Student: This site poses a mixed chemical problem. Greasy and aromatic side chains lie among many lysines, with a few acids nearby, so a binder must bury oily surface and also answer positive charge. The target is a transcriptional regulator of the HxlR family from Bacteroidota, perhaps one domain of it: MQVVEIIMKEIKKRSGCPVSSSLDLFGDKWSLLIVRDLMYYKKCTYGDFLKSDEKIATNILAARLSTLEDAGIIVKLDHPESKVKFLYQLSEKGINLLPVLIEMYIWGEKYFMLSEHHIEFLKEIKKDKQAFIDKLTGKMKKAIVSK
The starting binder is an antibody Fv, a heavy and a light variable domain: VH: DVQLQESGPSLVKPSQTLSLTCSVTGDIFFLDRWSWIRKFPGNRLEYMGYVLGFGGTDYNPSLKSRISITRDTSKNQYYLDLNSVTTEDTATYYCANLEDDYWGQGTLVTVSA VL: DIVLTQSPATLSVTPGNSVSLSCRASQSVFIFLHWYQQKSHESPRLLIKYTSTRASGIPSRFRGRGRGTRFRLSINSVETEDFGMYFCQQSLETLHTFGGGTKLEIK

Co-folded model of the target and the binder:
């Protein structure tokens, strides 16, 4: 108990493989969707994330936000007045997940039926994928709140 | 570089629908919020709402029963429809992208009989 | 929604003097408070973003400060081109709001 409590933020490695280590952080059904919502839909509050089309349960959302914060993928900004309103932002580490999400979109286009606006989104990406990544990365980095 | 230009009628009768178009040229970013903002004769600014590239919208609660903001990505345009206008809707209407500080020139719409 | 209250409504100043404009939020907006200038017959122009960061091309005489619910825009040594309307705007919520504005006019 005591040593485990001291290492509360440690994520246990199953191997030295970076794919395996990445899955330990965001290999569940929800973590990358929270990252997507921060990047694409500009959601930033707990209540915003609950409104996602995938309908994440509150206990799952709380646990995933905590894990992503501990991993340094998101940061939590305190709301000084109170209640339990928090803002979440992607860190630079989190922003660097954008190419991963883009490749999942491109892969998924080949195998799944997409709604019209996702088809339009992929058309924009395919015009120049690296330019899209660079532009969105730049916008997100400029929006990072410094203390 | 991005340029925004409003177009539409300058005069609308009460109870009609005000419809405006924002044409966007230059380096357009799909994921930005594309907004409508209006300035009343007393110089008060009101943020009306936005549309995202994914079609997601959010509207000022004071307008929610009357407003619709839509986009057509193939034309690089987005639109404002404001239903059931009254003389209190007389204002200069701007399309804007506040994330990168792009504003149209503004178009004055007068609502009168 | 988040209400932004600007004061004073009108501020008369002789060029060369310094002024300070106030913006108060009905609830905390952290640092997500921005300042715009609008001159007659022009579209608004961003002056200050995120409380204190000047937008590109904005002279150093414009400075912003504050946090939470209370914010100020300072203009050191007002120049004749500075007269016009000044608005604060919050971006904490995706539905932004603007303050009522302060008119800066020549005394």
């Amino acid at each position: 108990m005591q040593v485990v409590e001291i290492i509360m933020k440690e994520i246990k490695k199953r191997s030295g493989c970076p794919v395996s280590s990445s899955l330990d952080l965001f290999g569940d059904k929800w973590s990358l969707l929270i990252v997507r919502d921060l990047m694409y839909y500009k959601k930033c509050t707990y209540g915003d994330f609950l409104k996602s089309d995938e309908k994440i349960a509150t206990n799952i959302l709380a646990a995933r936000l905590s894990t992503l914060e501990d991993a340094g993928i998101i940061v939590k900004l305190d709301h000084p007045e109170s209640k339990v309103k928090f803002l979440y932002q992607l860190s630079e580490k989190g922003i660097n997940l954008l190419p991963v999400l883009i490749e999942m979109y491109i892969w998924g286009e080949k195998y799944f039926m997409l709604s019209e606006h996702h088809i339009e989104f992929l058309k924009e990406i395919k015009k120049d994928k690296q330019a899209f990544i660079d532009k969105l990365t730049g916008k997100m980095k400029k929006a990072i709140v410094s203390k | 570089d991005v340029q925004l230009q409003e177009s539409g009628p300058s005069l609308v009768k009460p109870s009609q629908t005000l419809s405006l178009t924002c044409s966007v040229t230059g380096d357009i970013f799909f994921l930005d919020r594309w907004s409508w903002i209006r300035k009343f004769p007393g110089n008060r600014l009101e943020y009306m709402g936005y549309v995202l590239g994914f079609g997601g919208t959010d509207y000022n609660p004071s307008l929610k029963s009357r407003i619709s903001i839509t986009r057509d990505t193939s034309k690089n345009q987005y639109y404002l429809d404001l239903n059931s206008v009254t003389t209190e809707d007389t204002a200069t209407y701007y399309c804007a992208n506040l994330e990168d500080d792009y504003w149209g020139q503004g178009t004055l719409v007068t609502v009168s009989a | 929604d988040i209400v932004l209250t600007q004061s004073p409504a009108t501020l008369s100043v002789t060029p060369g003097n310094s002024v300070s404009l106030s913006c108060r939020a009905s609830q905390s907006v952290f640092i997500f408070l921005h300042w715009y200038q609008q001159k007659s017959h022009e579209s608004p122009r961003l002056l200050i973003k995120y409380t204190s960061t000047r937008a590109s091309g904005i002279p150093s005489r414009f400075r912003g400060r504050g946090r939470g619910t209370r914010f100020r825009l300072s203009i050191n040594s007002v120049e004749t081109e500075d007269f016009g309307m000044y608005f604060c705007q919050q971006s904490l919520e995706t539905l932004h709001t603007f303050g009522g504005g302060t008119k800066l006019e020549i005394k």
How does it meet the site?

Tutor: In the model, the heavy chain faces mostly target helices, and the light chain faces strands and loops. Residues are numbered sequentially along each chain. Keep in mind that every structure and outcome here is a computed prediction; no experiment has tested any of them.

Student: The first variant combines heavy R33Y, in CDR-H1, with light T94R, in CDR-L3. How does it fare?

Tutor: It is far superior by the score, so both edits carry forward. Heavy R33 packs on target K42, while Y33 packs on Y41 instead. Light T94 only grazes K42, whereas R94 packs on Y41 and D48. A likely reason is charge: an arginine leaves a lysine's side, and another arrives near an acid. The two edits come together, so neither earns the credit alone.

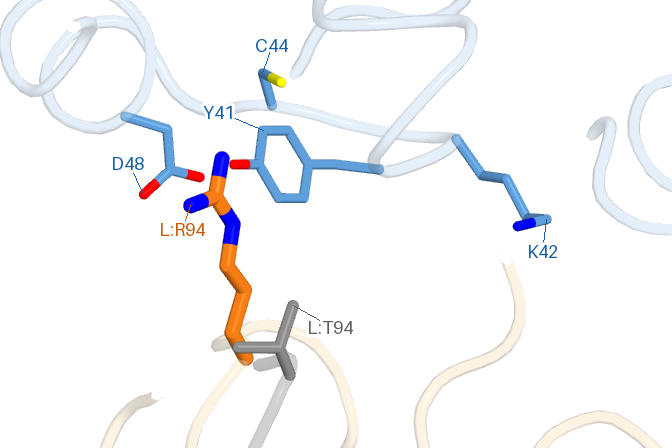
Close-up of light T94R, with the old side chain gray, the new one orange and target residues Y41, K42, C44 and D48 blue. Only one of the repeated predictions is pictured each time, with dashes for its possible hydrogen bonds; the description keeps to bonds found in a majority of the models.

Student: Next, light T53R in CDR-L2 and light L92V in CDR-L3?

Tutor: This variant is level with the current lead, which stays. T53 has no steady target contact; the R53 side chain hydrogen-bonds to the backbone of K142. V92 still packs on target L87, as L92 does. Perhaps the new hydrogen bond is simply worth little here.

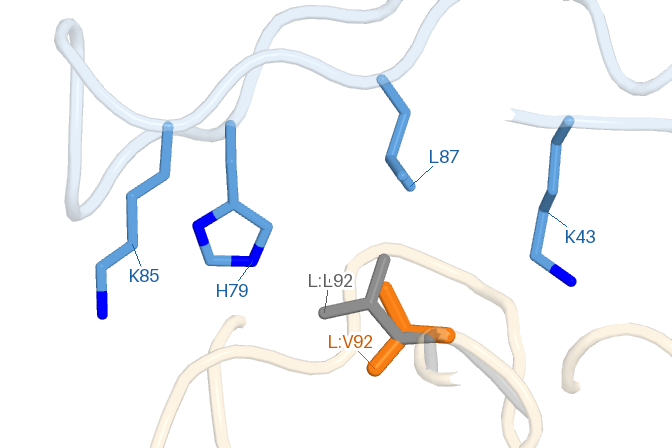
Close-up of light L92V with target residues K43, H79, K85 and L87.

Student: What if two CDR-H1 neighbours change, heavy F30L and heavy L31F?

Tutor: The score barely separates it from the current lead, which is kept. F30 packs on E120, F121 and E124; L30 keeps the last two and adds F132. At 31, phenylalanine holds leucine's contacts with Y40, F121 and L136, adds M39, and keeps the backbone hydrogen bond to K42. The pair still offers one aromatic and one aliphatic side chain, which may be why little changes.

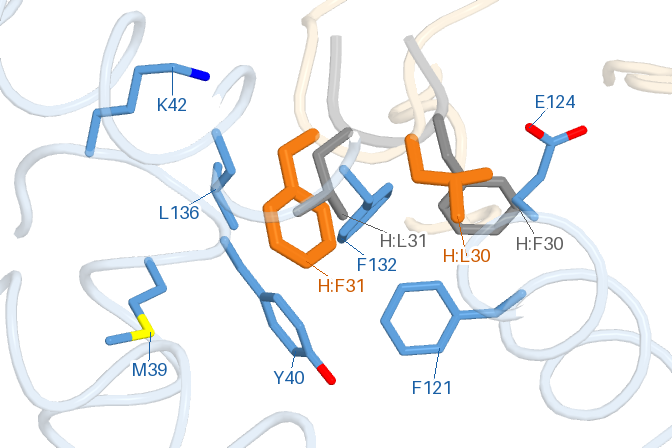
Close-up of heavy L31F and F30L with target residues M39, Y40, K42, F121, E124, F132 and L136.

Student: Then a broader heavy-chain variant: D27S and F29I in CDR-H1, G53I and F54Y in CDR-H2.

Tutor: It underperforms the current lead in silico by a wide margin and is dropped. The model no longer places the binder confidently, so its new contacts can't be read. In the lead, D27 forms a salt bridge with K135, F29 packs on F132, K135, L136 and K139, and F54 packs on Y40, H117, H118 and F121. Losing a negative charge and an aromatic ring from this surface may hurt, but four edits together can't be untangled.

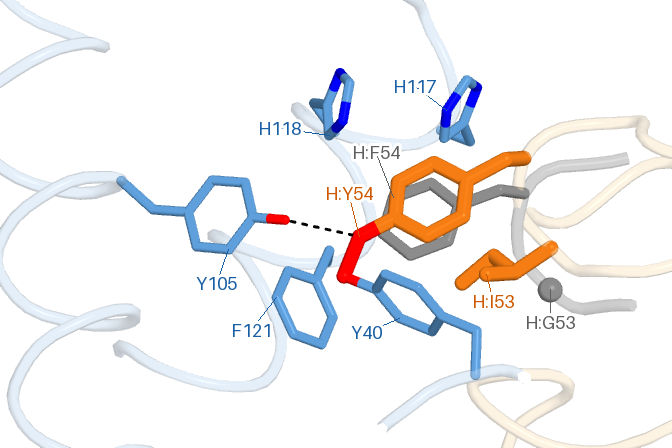
Close-up of heavy F54Y and G53I with target residues Y40, Y105, H117, H118 and F121.

Student: How about heavy L52M, in CDR-H2, with light T53R and light L92V?

Tutor: No real difference by the score, and the current lead stands. M52 packs on Y41 just as L52 does, R53 again hydrogen-bonds to the backbone of K142, and V92 stays on L87. Methionine and leucine are both oily and similar in size, so an even result is plausible.

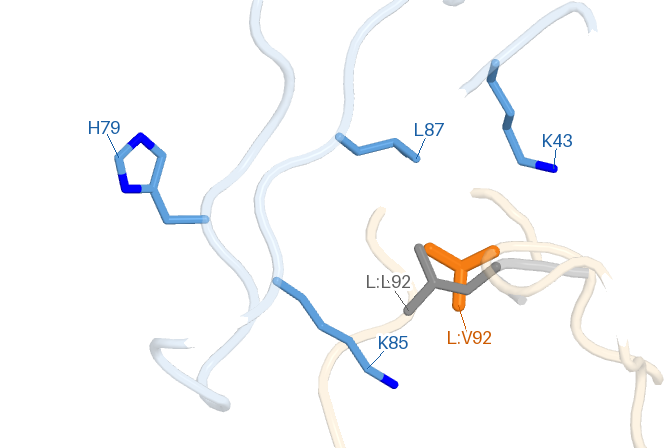
Close-up of light L92V with target residues K43, H79, K85 and L87.

Student: And three conservative light-chain edits, I31V in CDR-L1 with L92V and E93D in CDR-L3?

Tutor: It neither outperforms nor underperforms the current lead in silico to any meaningful degree, so nothing is carried forward. V31 keeps I31's packing on V145, V92 keeps L87, and D93 keeps E93's salt bridge with K85. Each edit preserves the character of its side chain, which probably explains the tie.

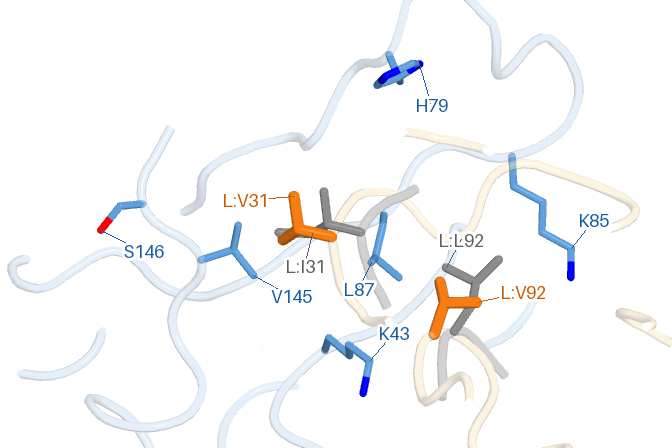
Close-up of light L92V and I31V with target residues K43, H79, K85, L87, V145 and S146.

Student: Now heavy F29E, F30N and L31V, plus light F30T, all in the first CDR loops.

Tutor: That variant is far inferior by the score, and the current lead remains. Again the model gives no trustworthy placement. The original heavy trio covers a patch including F121, F132 and L136, while light F30 packs on L77, D78 and H79. Three of the four edits replace phenylalanine with something polar or charged, a likely mismatch for oily surface, though no single edit can be blamed.

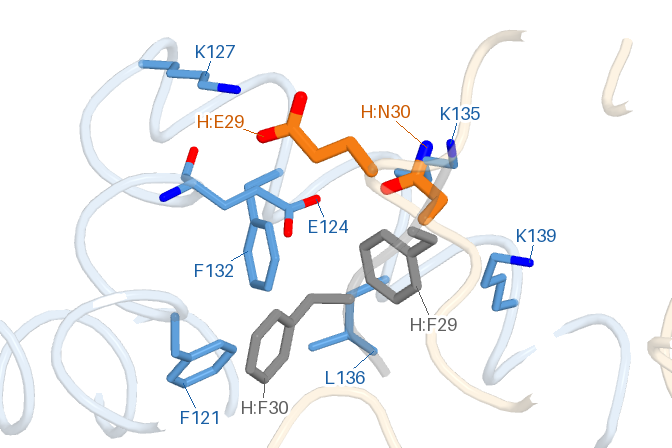
Close-up of heavy F29E and F30N, with the variant laid onto the earlier design's pose and target residues F121, E124, K127, F132, K135, L136 and K139.

Student: What do heavy Y33L and light I31L do, both in CDR1 loops?

Tutor: They leave the score about where it is, so the current lead is unchanged. L33 loses Y33's contact with Y41, yet the variant holds level; L31 still packs on V145. It seems the tyrosine ring at heavy 33 isn't essential, which fits the idea that removing the arginine there matters more.

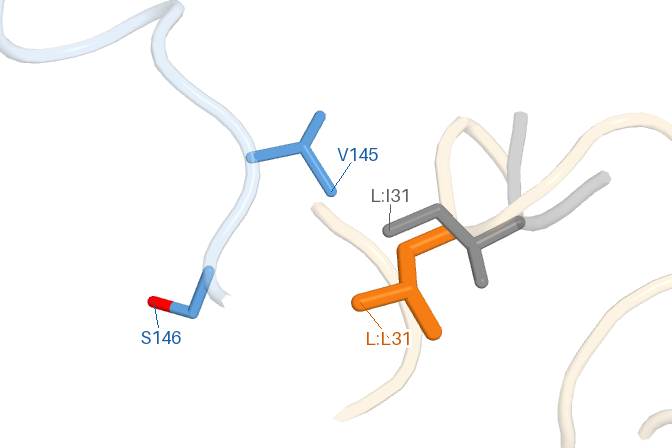
Close-up of light I31L with target residues V145 and S146.

Student: Consider heavy F29P in CDR-H1 with heavy F54Y in CDR-H2.

Tutor: In silico it underperforms badly, and the current lead holds. The predicted placement is unreliable once more, so only the old contacts can be discussed: F29 on F132, K135, L136 and K139, and F54 on Y40, H117, H118 and F121. Proline has no aromatic ring to cover F29's patch, a plausible cause, but F54Y is present too.

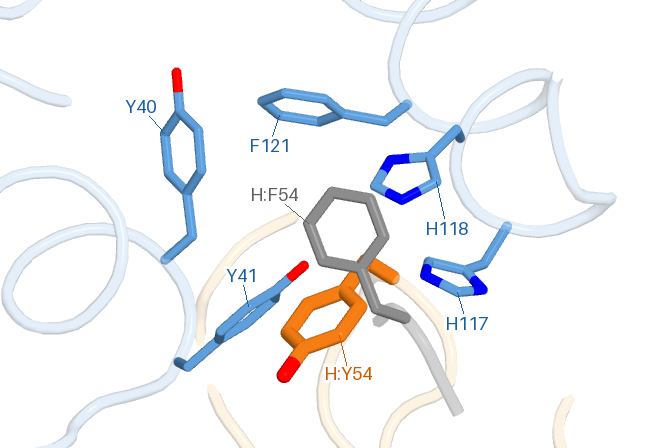
Close-up of heavy F54Y with target residues Y40, Y41, H117, H118 and F121.

Student: Next come heavy L52M and G56I, in CDR-H2, with light T53R in CDR-L2.

Tutor: This one is superior by the score, and all three edits join the current lead. M52 stays on Y41, I56 only grazes Y41 where G56 has no steady contact, and R53 hydrogen-bonds to the backbone of both K142 and I144. L52M and T53R also appear in the level variants, so G56I is the new ingredient, but its slight contact doesn't explain the gain.

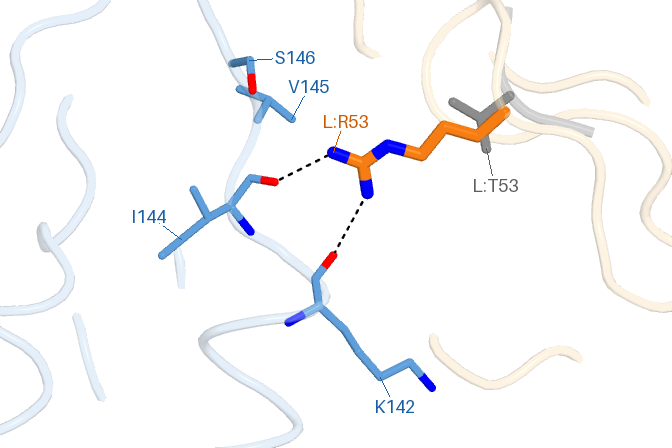
Close-up of light T53R with target residues K142, I144, V145 and S146.

Student: Suppose heavy F54N joins light F32E, Y50Q and L92Q, one edit in each light-chain CDR.

Tutor: The result is far inferior by the score, so the current lead stays. N54 only skims Y40 and H117. E32 loses F32's packing on K43, L77 and L87, and barely meets V145; Q50 is similarly loose against A143 and V145. Q92 does gain a hydrogen bond to H79. Polar groups probably suit this oily surface poorly, but the edits share the blame.

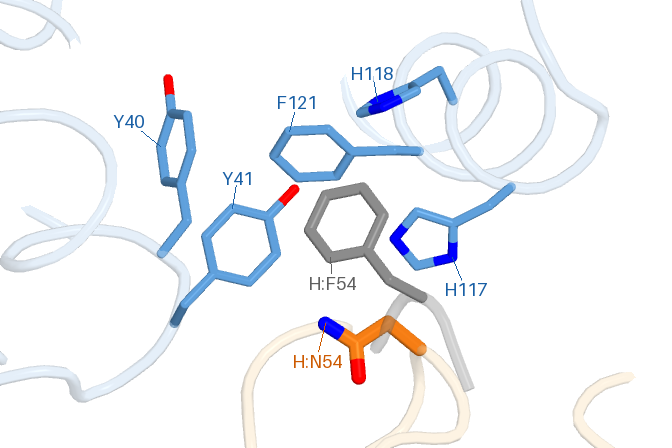
Close-up of heavy F54N with target residues Y40, Y41, H117, H118 and F121.

Student: Heavy D32N and light S28K, both in CDR1 loops?

Tutor: Inferior by the score, so neither is kept. D32 has a salt bridge with K139; N32 has only a hydrogen bond to it. K28 grazes P80, much as S28 does. Losing the negative charge opposite a lysine is the likelier cost, though the edits aren't separated.

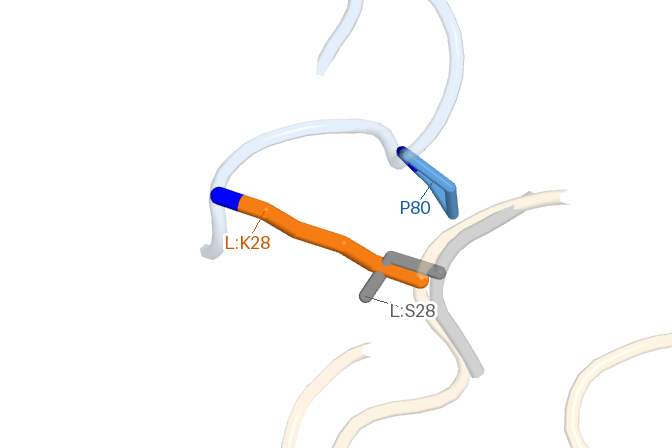
Close-up of light S28K, with the old binder laid onto the new pose and target residue P80.

Student: And heavy D32W with light S28R, F30S and F32Q, all CDR1 positions?

Tutor: It underperforms in silico by a large margin, leaving the current lead in place. W32 packs on K42, L136 and K139 but gives up the salt bridge. S30 swaps F30's packing on L77, D78, P80 and L87 for a hydrogen bond to D78, and Q32 has no steady contact. R28 still only grazes P80. The loss of two light-chain aromatic rings may weigh heavily, but the variant can't isolate it.

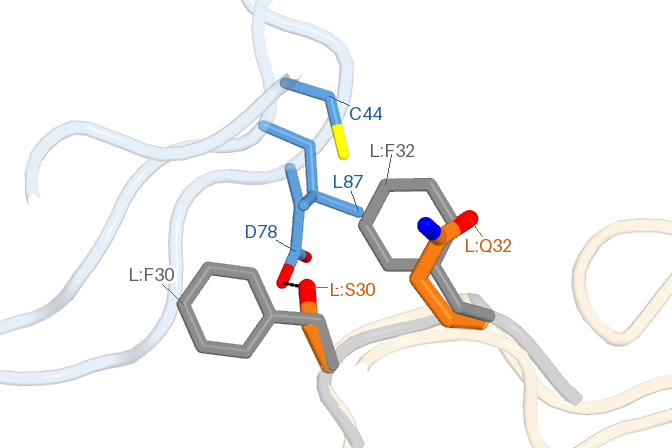
Close-up of light F30S and F32Q, with the old binder laid onto the new pose and target residues C44, D78 and L87.

Student: How do heavy D100E, in CDR-H3, light F30Y, in CDR-L1, and light S91D, in CDR-L3, compare?

Tutor: They come out even with the current lead, which is retained. E100 keeps the salt bridge with K139, Y30 packs on D78 and H79, and D91 keeps its backbone hydrogen bond to K43 while adding a salt bridge. The first two edits preserve charge and aromaticity, which may be why they are tolerated; the extra salt bridge brings no visible gain.

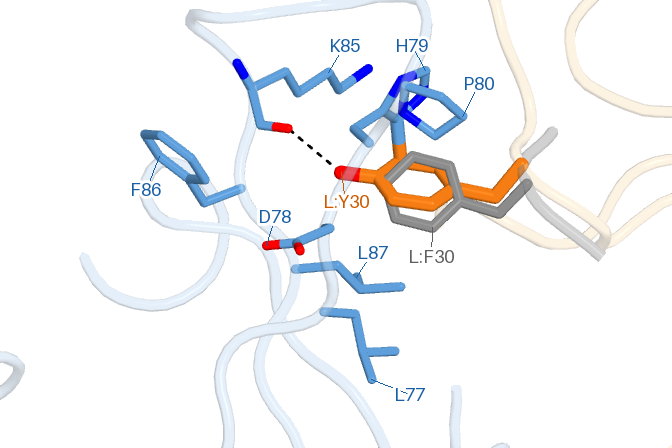
Close-up of light F30Y with target residues L77, D78, H79, P80, K85, F86 and L87.

Student: Now heavy I28F in CDR-H1, with light I31V, A55E and H96S, one in each light-chain CDR.

Tutor: It outperforms the current lead in silico, and all four edits carry forward. V31 still packs on V145; the other three positions have no steady target contact before or after. Small shifts appear elsewhere, such as light F30 reaching K147, but the contacts don't really explain the improvement.

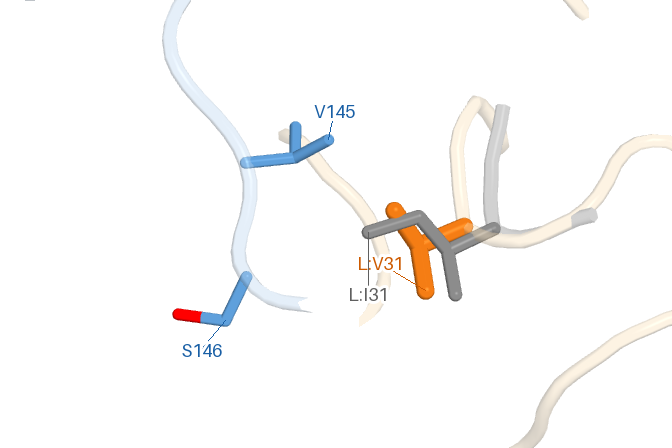
Close-up of light I31V with target residues V145 and S146.

Student: What about heavy F29Y, in CDR-H1, with light Y50L and R53V, in CDR-L2?

Tutor: This variant is inferior by the score, and its edits are dropped. Y29 keeps K135 and K139 but loses F132 and L136. L50 loses Y50's packing on A143 and V145, and V53 loses R53's hydrogen bonds to the backbone of K142 and I144. The simplest inference is lost contact at all three positions, in unknown shares.

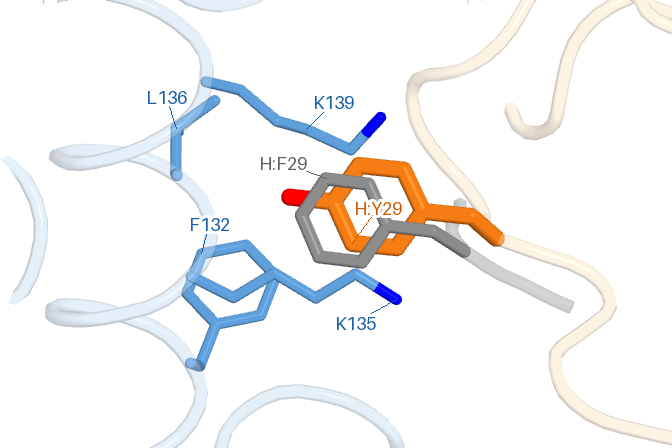
Close-up of heavy F29Y with target residues F132, K135, L136 and K139.

Student: So which design is best overall?

Tutor: The one that gains I28F, I31V, A55E and H96S on top of the earlier accepted edits. It is far superior to the start by the score, with a confidently predicted interface: VH: DVQLQESGPSLVKPSQTLSLTCSVTGDFFFLDYWSWIRKFPGNRLEYMGYVMGFGITDYNPSLKSRISITRDTSKNQYYLDLNSVTTEDTATYYCANLEDDYWGQGTLVTVSA VL: DIVLTQSPATLSVTPGNSVSLSCRASQSVFVFLHWYQQKSHESPRLLIKYTSRRESGIPSRFRGRGRGTRFRLSINSVETEDFGMYFCQQSLERLSTFGGGTKLEIK

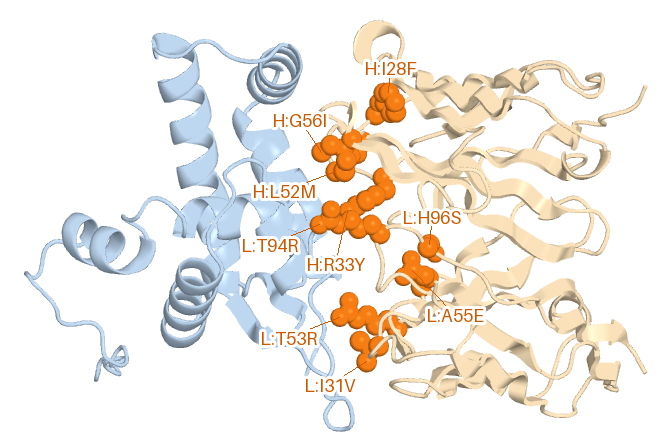
The whole final complex, with the target pale blue, the binder pale orange and the side chains that differ from the start shown as orange spheres.

Student: What does this target want from a binder, then?

Tutor: The predictions favor aromatic side chains at heavy 29 and 54, over the oily helix surface and the histidines. Every variant changing either one scores worse, even with tyrosine, though always alongside other edits. Heavy 30 and 31 want oily bulk, and can trade leucine for phenylalanine. Negative charge suits heavy 27, 32 and 100, facing K135 and K139; glutamate seems acceptable at 100.

On the light chain, the predictions favor aromatics at 30, 32 and 50, with tyrosine tolerated at 30, and a small oily residue at 31, where isoleucine, valine and leucine all serve. Arginine at 94 reaches D48, and arginine at 53 reaches the backbone of K142 and I144, though its own benefit is unproven. What to avoid, with the same caution about combined edits, is polar replacements in the oily patches, loss of the acids facing lysines, and probably an arginine at heavy 33 beside K42.